# A nanobody against an Acetobacter DUF1436 protein

The starting design was a 114-residue nanobody that met its target, a DUF1436 domain-containing protein from Acetobacter, with all three complementarity-determining regions (CDRs) and part of its framework.

Starting nanobody: QVQLVESGGGLVQAGGSLRLSCAASGSTISGQISGWYRQAPGKQRELVAAIFGLGTIYYADSVKGRFTLSRDNAKNTVYLQMNSLKPEDTAVYYCNVDMDRPYWGQGTQVTVSS

Target, possibly one domain of the full protein: MFRPPPLTPEQIKAQYRKSADFCRTPKFVAIISKEIWRGSYFSRTGWCAHALVEEATPLWLGENFRKALLSSEYFNKPGAKELGLENIIPMEKASNTRRLAFFEEMRQAYGFKTIDTMWRKDDIVASDWHYRIDDFMTLYASRRAGGGGHVGWPRVKFPQKFLDVPLSVSDEELGQALLKIMDQCEGYNVKRPVSERPASKKPKG

Computed backbone of the complex, before any changes:
Amino acid sequence: MFRPPPLTPEQIKAQYRKSADFCRTPKFVAIISKEIWRGSYFSRTGWCAHALVEEATPLWLGENFRKALLSSEYFNKPGAKELGLENIIPMEKASNTRRLAFFEEMRQAYGFKTIDTMWRKDDIVASDWHYRIDDFMTLYASRRAGGGGHVGWPRVKFPQKFLDVPLSVSDEELGQALLKIMDQCEGYNVKRPVSERPASKKPKG
Amino acid sequence: QVQLVESGGGLVQAGGSLRLSCAASGSTISGQISGWYRQAPGKQRELVAAIFGLGTIYYADSVKGRFTLSRDNAKNTVYLQMNSLKPEDTAVYYCNVDMDRPYWGQGTQVTVSS
């Protein structure tokens, strides 16, 4: 029987992640905290901030993104068991329920006809912070893939789609970084030569 | 079992200083996120300062230059030195340490009189 070798202490530390998403539509932006256990889920706390696009200054974005990122919860095996989260299928279902409820609220608040019309017009910046080994967060641009969802790019080939941001930056500097990476996102209808298209994979989040 | 014990709050006149302490027990804070949040009456809890696992420190703009966060790993304690205090610094201050999950102290009151 083959068994993979045990993880090293550094590999174990690297599993500790925090994450938040920055979502932008033509009408509003949202900052969404994620919870992490084996995957990335819509936060159980429901910590979200949203505003009209024209009201989302760099300061507002940075303040709320930092709050969302630091509110992100990681669960190791004992913590997940203590909260009844060891079964991934119920956790994924609960996450999707929270996500749908949040975006229905956004649909009503910002005047979209359906959730689907709202989602067809969104761009997402995702993030990861490996907080036991890094004092910086990584921001990732995304693009819409055929069949729905968002996907990223391989960093080596498309370094401009990524930005490492120290946790010590001001909230305004963080907001400026978020906008810079958001401008690297690509909508569903953007066309590029095939040789410049990123590899297809779903965005985190 | 992880416990956080805050101390050092109290009443001080504007321009004065206080030093908050948060002693952790049950696990080491070395390499963990730790810091201070505050909540004034009728307001949301806000991040004041945090020190991250590799030693990088963040301060909210409202406290930069006045507050200093430090960590003593040998004493398993995080400190917030608060100088040039203003009435708007009045709040309950909460220690936070994020280990296997976030832990919170019970809070310590800081009151700055004009």
């Amino acid at each position: 029987m083959f068994r993979p070798p045990p993880l090293t202490p550094e590999q174990i530390k690297a599993q500790y992640r925090k994450s938040a998403d920055f979502c932008r539509t033509p009408k509003f932006v949202a900052i969404i905290s994620k919870e992490i256990w084996r995957g990335s889920y819509f936060s159980r706390t429901g910590w979200c901030a949203h505003a009209l696009v024209e009201e989302a200054t760099p300061l507002w974005l940075g303040e709320n993104f930092r709050k969302a990122l630091l509110s992100s919860e990681y669960f190791n095996k004992p913590g997940a068991k203590e909260l009844g989260l060891e079964n991934i299928i119920p956790m994924e279902k609960a996450s999707n329920t929270r996500r749908l409820a949040f975006f229905e609220e956004m649909r009503q608040a910002y005047g979209f006809k359906t959730i689907d019309t709202m989602w067809r017009k969104d761009d997402i910046v995702a993030s990861d912070w490996h907080y036991r080994i890094d004092d910086f967060m990584t921001l990732y641009a995304s693009r819409r893939a055929g069949g729905g969802g968002h996907v990223g790019w391989p960093r080596v080939k498309f370094p401009q789609k990524f930005l490492d941001v120290p946790l010590s930056v001001s909230d305004e500097e963080l907001g400026q970084a978020l906008l810079k990476i958001m401008d690297q996102c690509e909508g569903y209808n953007v066309k590029r030569p095939v040789s410049e298209r990123p590899a297809s994979k779903k965005p985190k989040g | 079992q992880v416990q956080l014990v805050e101390s050092g709050g109290g009443l001080v006149q504007a321009g004065g200083s206080l030093r908050l302490s948060c002693a952790a027990s049950g696990s080491t804070i070395s390499g963990q996120i730790s810091g201070w949040y505050r909540q004034a009456p009728g307001k949301q809890r806000e991040l004041v300062a945090a020190i991250f696992g590799l030693g990088t420190i963040y301060y909210a703009d409202s406290v930069k230059g006045r507050f200093t966060l430090s960590r003593d790993n040998a004493k398993n304690t995080v400190y917030l030195q608060m100088n040039s205090l203003k009435p708007e610094d009045t709040a309950v201050y909460y220690c936070n340490v994020d280990m296997d999950r976030p832990y919170w102290g019970q809070g310590t009151q800081v009151t700055v009189s004009s």

All structures, and all verdicts on whether a swap strengthened, weakened or maintained binding, were computed rather than measured. Numbering runs sequentially along each chain and follows no antibody scheme.

In CDR1, Ile33 rested against the target's Lys18, Trp129 and Tyr131, while framework Leu47 lay on the target's helical Arg66 and Leu70. In CDR2, Phe52 met the target's Trp129 and Leu167, and the backbone from Gly53 to Thr56 hydrogen-bonded to the target's Asp135. The binder's Tyr58 lay against the target's Arg66 and Ser168 and hydrogen-bonded to its Asp171. In CDR3, Asp98 and Arg101 formed salt bridges with the target's Lys18 and Glu82, respectively.

## The CDR2 strand

The first trial, Y58S, lowered computed binding. The variant could not be placed reliably on the target. Serine retains a hydroxyl, but was probably too short to reach the target's Asp171 or to cover Arg66 as the ring had.

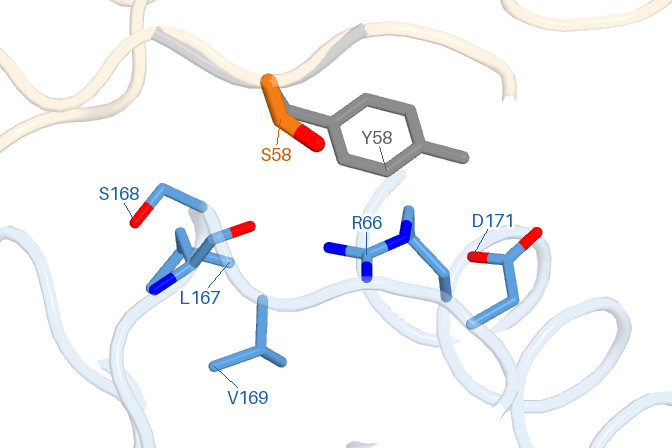
Y58S overlaid on the earlier pose, with the old side chain in gray, the new one in orange and target residues, including Arg66, Ser168 and Asp171, in blue. These views use one predicted model apiece and draw its polar contacts as dashes; only those that persist from model to model count as bonds in the text.

Y58M/D100S/P102L underperformed the starting design in silico, and its position on the target was uncertain. Methionine offered neither ring nor hydroxyl. In CDR3, Asp100 had only grazed the target's Tyr74 and Asn76, and Pro102 its Glu73, so the lost tyrosine was a plausible cause, though not an isolated one.

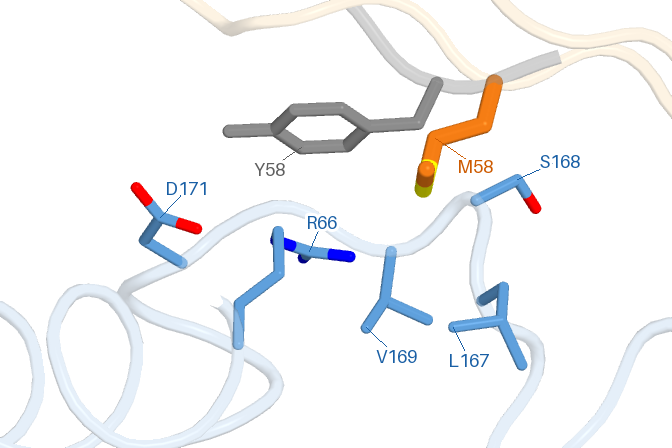
Y58M beside the target's Arg66, Ser168 and Asp171.

I57L gave a poorer predicted binder, again without a dependable placement. Ile57 had made only marginal contact with the target's Ser168, and the contacts did not explain why so mild a swap mattered.

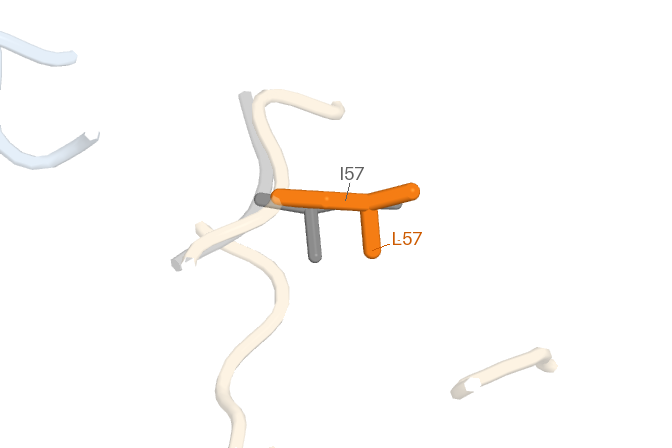
I57L, with no target residue near enough to be drawn.

For F52I/Y58E/M99L, the predicted effect was negative, and no clear binding mode emerged. The trial removed the aromatic rings facing the target's Trp129 and Arg66 and introduced an acid near its Asp171, any of which could have been costly. The binder's Met99 had merely brushed the target's Tyr16 and Tyr131. The starting nanobody remained the best design so far.

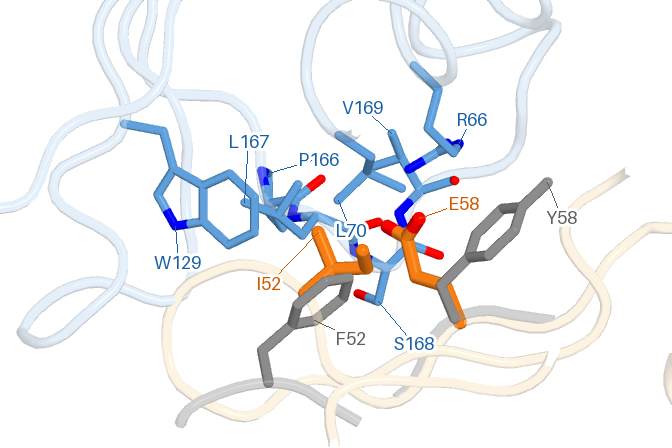
F52I/Y58E overlaid on the earlier pose, near the target's Arg66, Leu70, Trp129 and Leu167.

## The acidic residues of CDR3

With D100E, computed binding rose sharply. Whereas Asp100 had hardly reached the target's Tyr74 and Asn76, Glu100 formed a hydrogen bond involving backbone with the target's Lys77. The charge was unchanged, so the extra methylene may have let CDR3 settle more favorably against this stretch of the target. The variant became the best design so far, and Glu100 was carried forward.

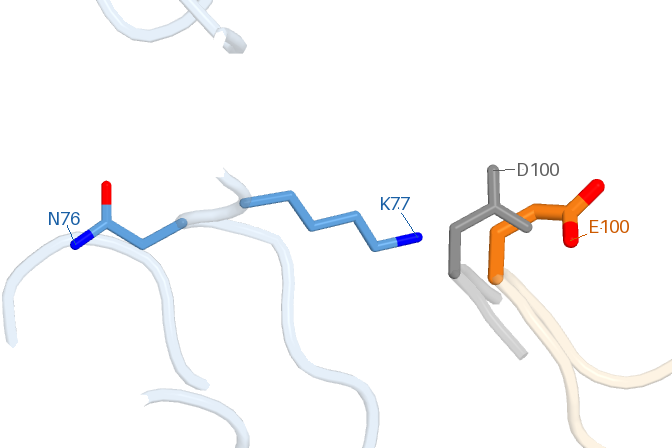
D100E beside the target's Asn76 and Lys77.

Adding D98S had a strongly negative predicted effect. The salt bridge to the target's Lys18 gave way to a hydrogen bond from neutral serine, and the binder's Pro102, which by then leaned on the target's Glu73, lost that contact. In this setting, nothing appeared to compensate for the missing charge pair.

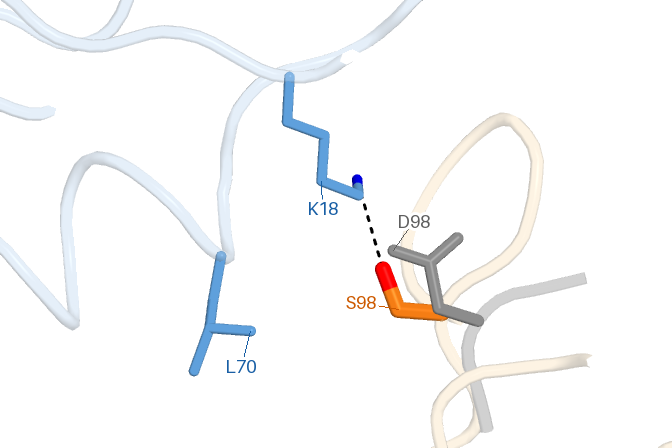
D98S with the target's Lys18 and Leu70.

## CDR2 opposite the target's Asp135 and Asp171

I33L/Y58F/M99L fell far short of the D100E design in silico and had no trustworthy placement. Phenylalanine kept the ring but lacked the hydroxyl that had bonded to the target's Asp171. Leu33 may also have fitted less well against the target's Lys18, Trp129 and Tyr131, whereas Met99 had only skimmed the target's Arg132. The trial therefore could not establish the value of the hydroxyl alone.

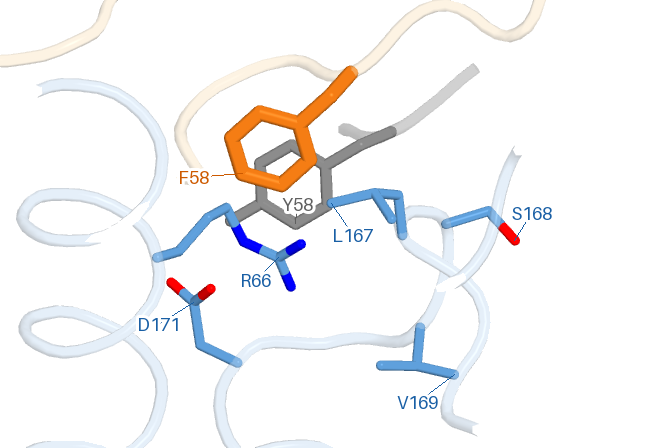
Y58F near the target's Arg66, Ser168 and Asp171.

G55N made a much poorer predicted binder, whose orientation on the target was unresolved. Gly55 had been part of the turn whose backbone bonded to the target's Asp135. Glycine permits conformations that are harder for other residues, so asparagine may have distorted or crowded that turn.

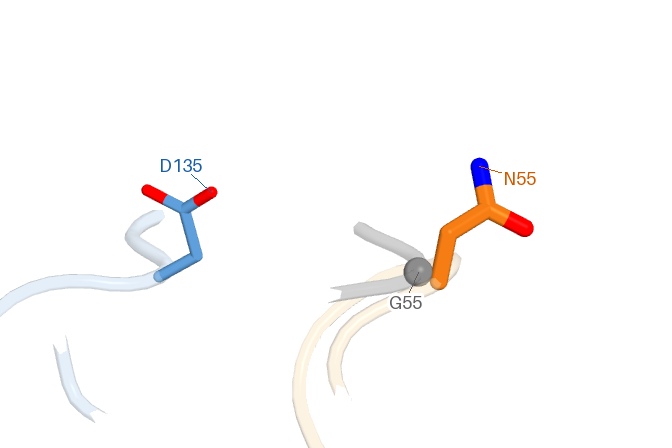
G55N opposite the target's Asp135.

Computed binding also dropped steeply with G53I/G55E/Y58G, and no reliable complex was obtained. Gly53, by then only lightly touching the target's Asp135, acquired a branched side chain, while Glu55 brought a like charge toward the same aspartate. Gly58 left nothing to cover the target's Arg66. Strain, repulsion and lost packing were all plausible and could not be separated.

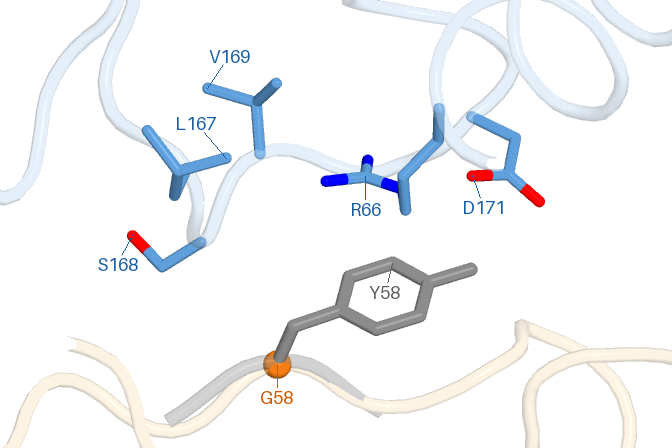
Y58G overlaid on the earlier pose, with the target's Arg66, Ser168 and Asp171.

The predicted effect of Y58R was large and negative. Arginine might in principle have paired with the target's Asp171, but the variant found no convincing position. Its positive charge would have replaced a ring lying against the target's Arg66, which suggested repulsion as well as a poorer shape.

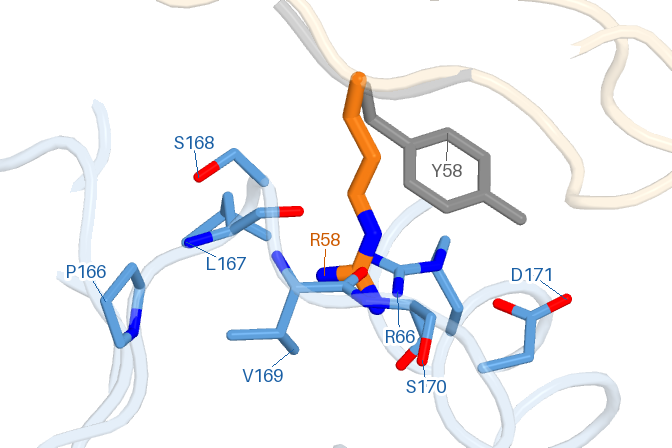
Y58R overlaid on the earlier pose, near the target's Arg66, Ser170 and Asp171.

T56Y/Y58D/D98K underperformed by a wide margin in silico, leaving its new contacts uncertain. Thr56 had bonded to the target's Asp135 and nestled against Ser168, where tyrosine may have been too bulky. The other swaps risked like-charge repulsion, Asp58 with the target's Asp171 and Lys98 with the target's Lys18.

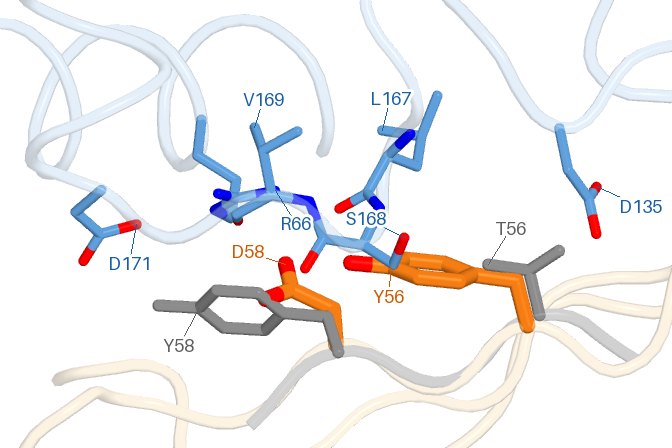
T56Y/Y58D overlaid on the earlier pose, with the target's Arg66, Asp135, Ser168 and Asp171.

Y58V sent computed binding far down, and the variant could not be seated with any certainty. Valine added no charge, but hydrophobic character alone seemed insufficient: a short, branched side chain could hardly span the target's Arg66 and Asp171. The D100E variant was still the best design so far.

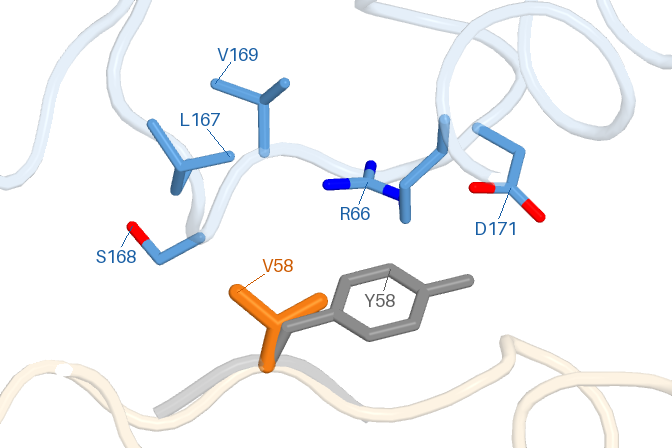
Y58V overlaid on the earlier pose, beside the target's Arg66, Val169 and Asp171.

## CDR3 and CDR2 along the target's helix

I57K/D98S/P102V greatly outperformed the D100E design in silico. Lys57, like the isoleucine before it, scarcely contacted the target's Ser168. Ser98 gave up the salt bridge but hydrogen-bonded to the target's Lys18 and to the backbone of its Leu70. Where Pro102 had leaned on the target's Glu73, Val102 lay against both Ser71 and Glu73 and made a backbone hydrogen bond to the latter.

The interface shifted elsewhere too. The binder's Ile33 gained contact with the target's Leu70, framework Tyr37 met the target's Lys67, and Met99 of CDR3 gained a backbone hydrogen bond to the target's Lys18. Meanwhile, Leu54, Gly55 and Thr56 of CDR2 lost their backbone bonds to the target's Asp135.

Since D98S alone had lowered computed binding, its companions either outweighed that cost or changed its setting. Replacing proline frees a backbone NH and loosens the chain, which may have let CDR3 settle along the end of the helix, but no swap could be credited individually. All three were carried forward with Glu100.

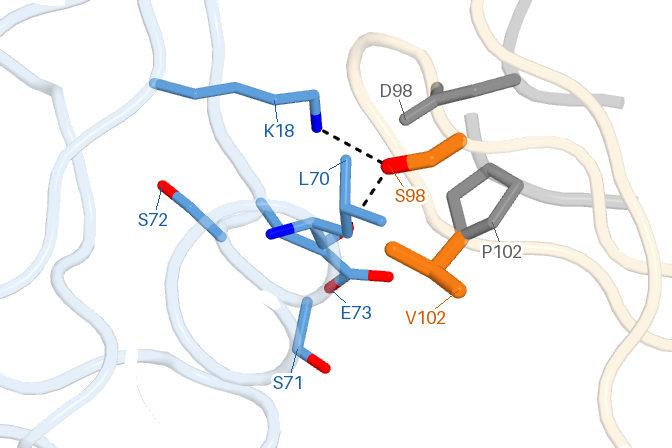
D98S/P102V with the target's Lys18, Leu70, Ser71 and Glu73.

On this background, Y58D yielded a far poorer predicted binder, with no well-defined complex. Tyr58 had kept its contacts with the target's Arg66 and Asp171 through the rearrangement. Aspartate, now tested alone, probably sacrificed that packing and may have repelled Asp171.

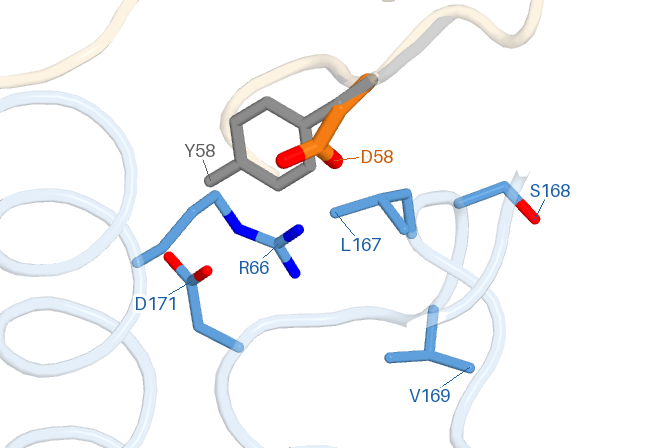
Y58D overlaid on the earlier pose, near the target's Arg66, Ser168 and Asp171.

Y58Q likewise had a strongly negative predicted effect and left the placement in doubt. Glutamine is neutral and can form hydrogen bonds, so the result suggested that polarity could not replace a broad, rigid ring holding a hydroxyl toward the target's Asp171.

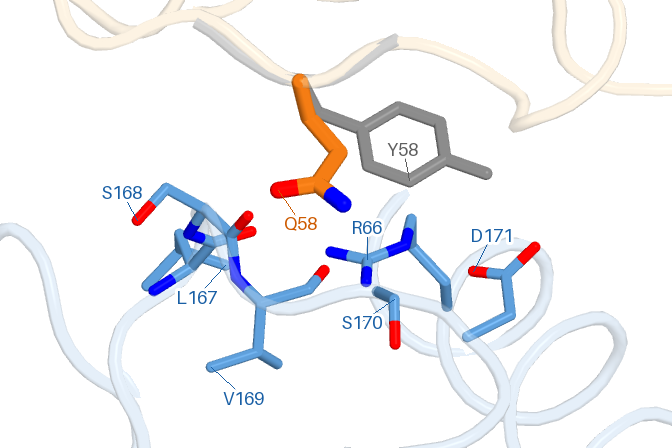
Y58Q overlaid on the earlier pose, with the target's Arg66, Ser170 and Asp171.

## The interface as a whole

The best design overall carried I57K/D98S/D100E/P102V. It was a far better predicted binder than the start, and its interface was modelled with confidence.

Final nanobody: QVQLVESGGGLVQAGGSLRLSCAASGSTISGQISGWYRQAPGKQRELVAAIFGLGTKYYADSVKGRFTLSRDNAKNTVYLQMNSLKPEDTAVYYCNVSMERVYWGQGTQVTVSS

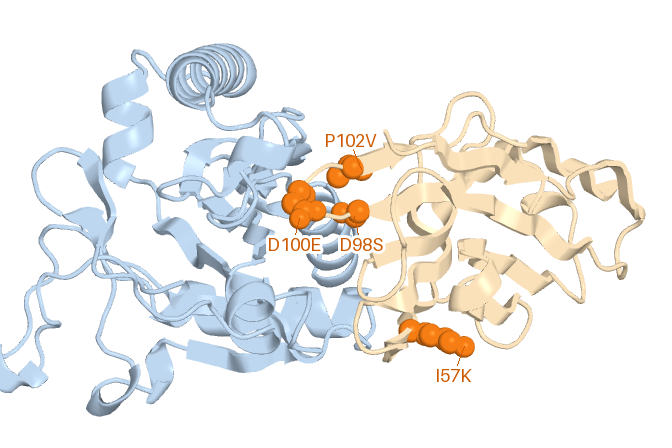
The final complex, with the target in pale blue, the binder in pale orange and the side chains changed by I57K/D98S/D100E/P102V as orange spheres.

In CDR3, the predictions favored the longer acid at position 100, the only gain traced to a single swap. In the final model, Glu100 rested on the target's Tyr16 and Tyr74, made backbone hydrogen bonds with Tyr74 and Tyr131, and formed a salt bridge with Arg132. Small, polar Ser98 and hydrophobic Val102 were favored as a set with Lys57; without those companions, aspartate was preferred opposite the target's Lys18. The binder's Arg101 ended near the target's Arg44, a possible repulsion that went untested.

Elsewhere, the models relied on hydrophobic Ile33, Leu47 and Phe52 over the target's surface around Leu70 and Trp129, although none was varied alone. The most consistent predicted preference was for tyrosine at binder position 58, with its ring against the target's Arg66 and a hydrogen bond to Asp171. The predictions favored keeping that tyrosine and the glycine at position 55, and avoiding short, flexible or charged replacements for the ring, added bulk in the CDR2 turn and, more tentatively, like charges opposite the target's Lys18, Asp135 or Asp171.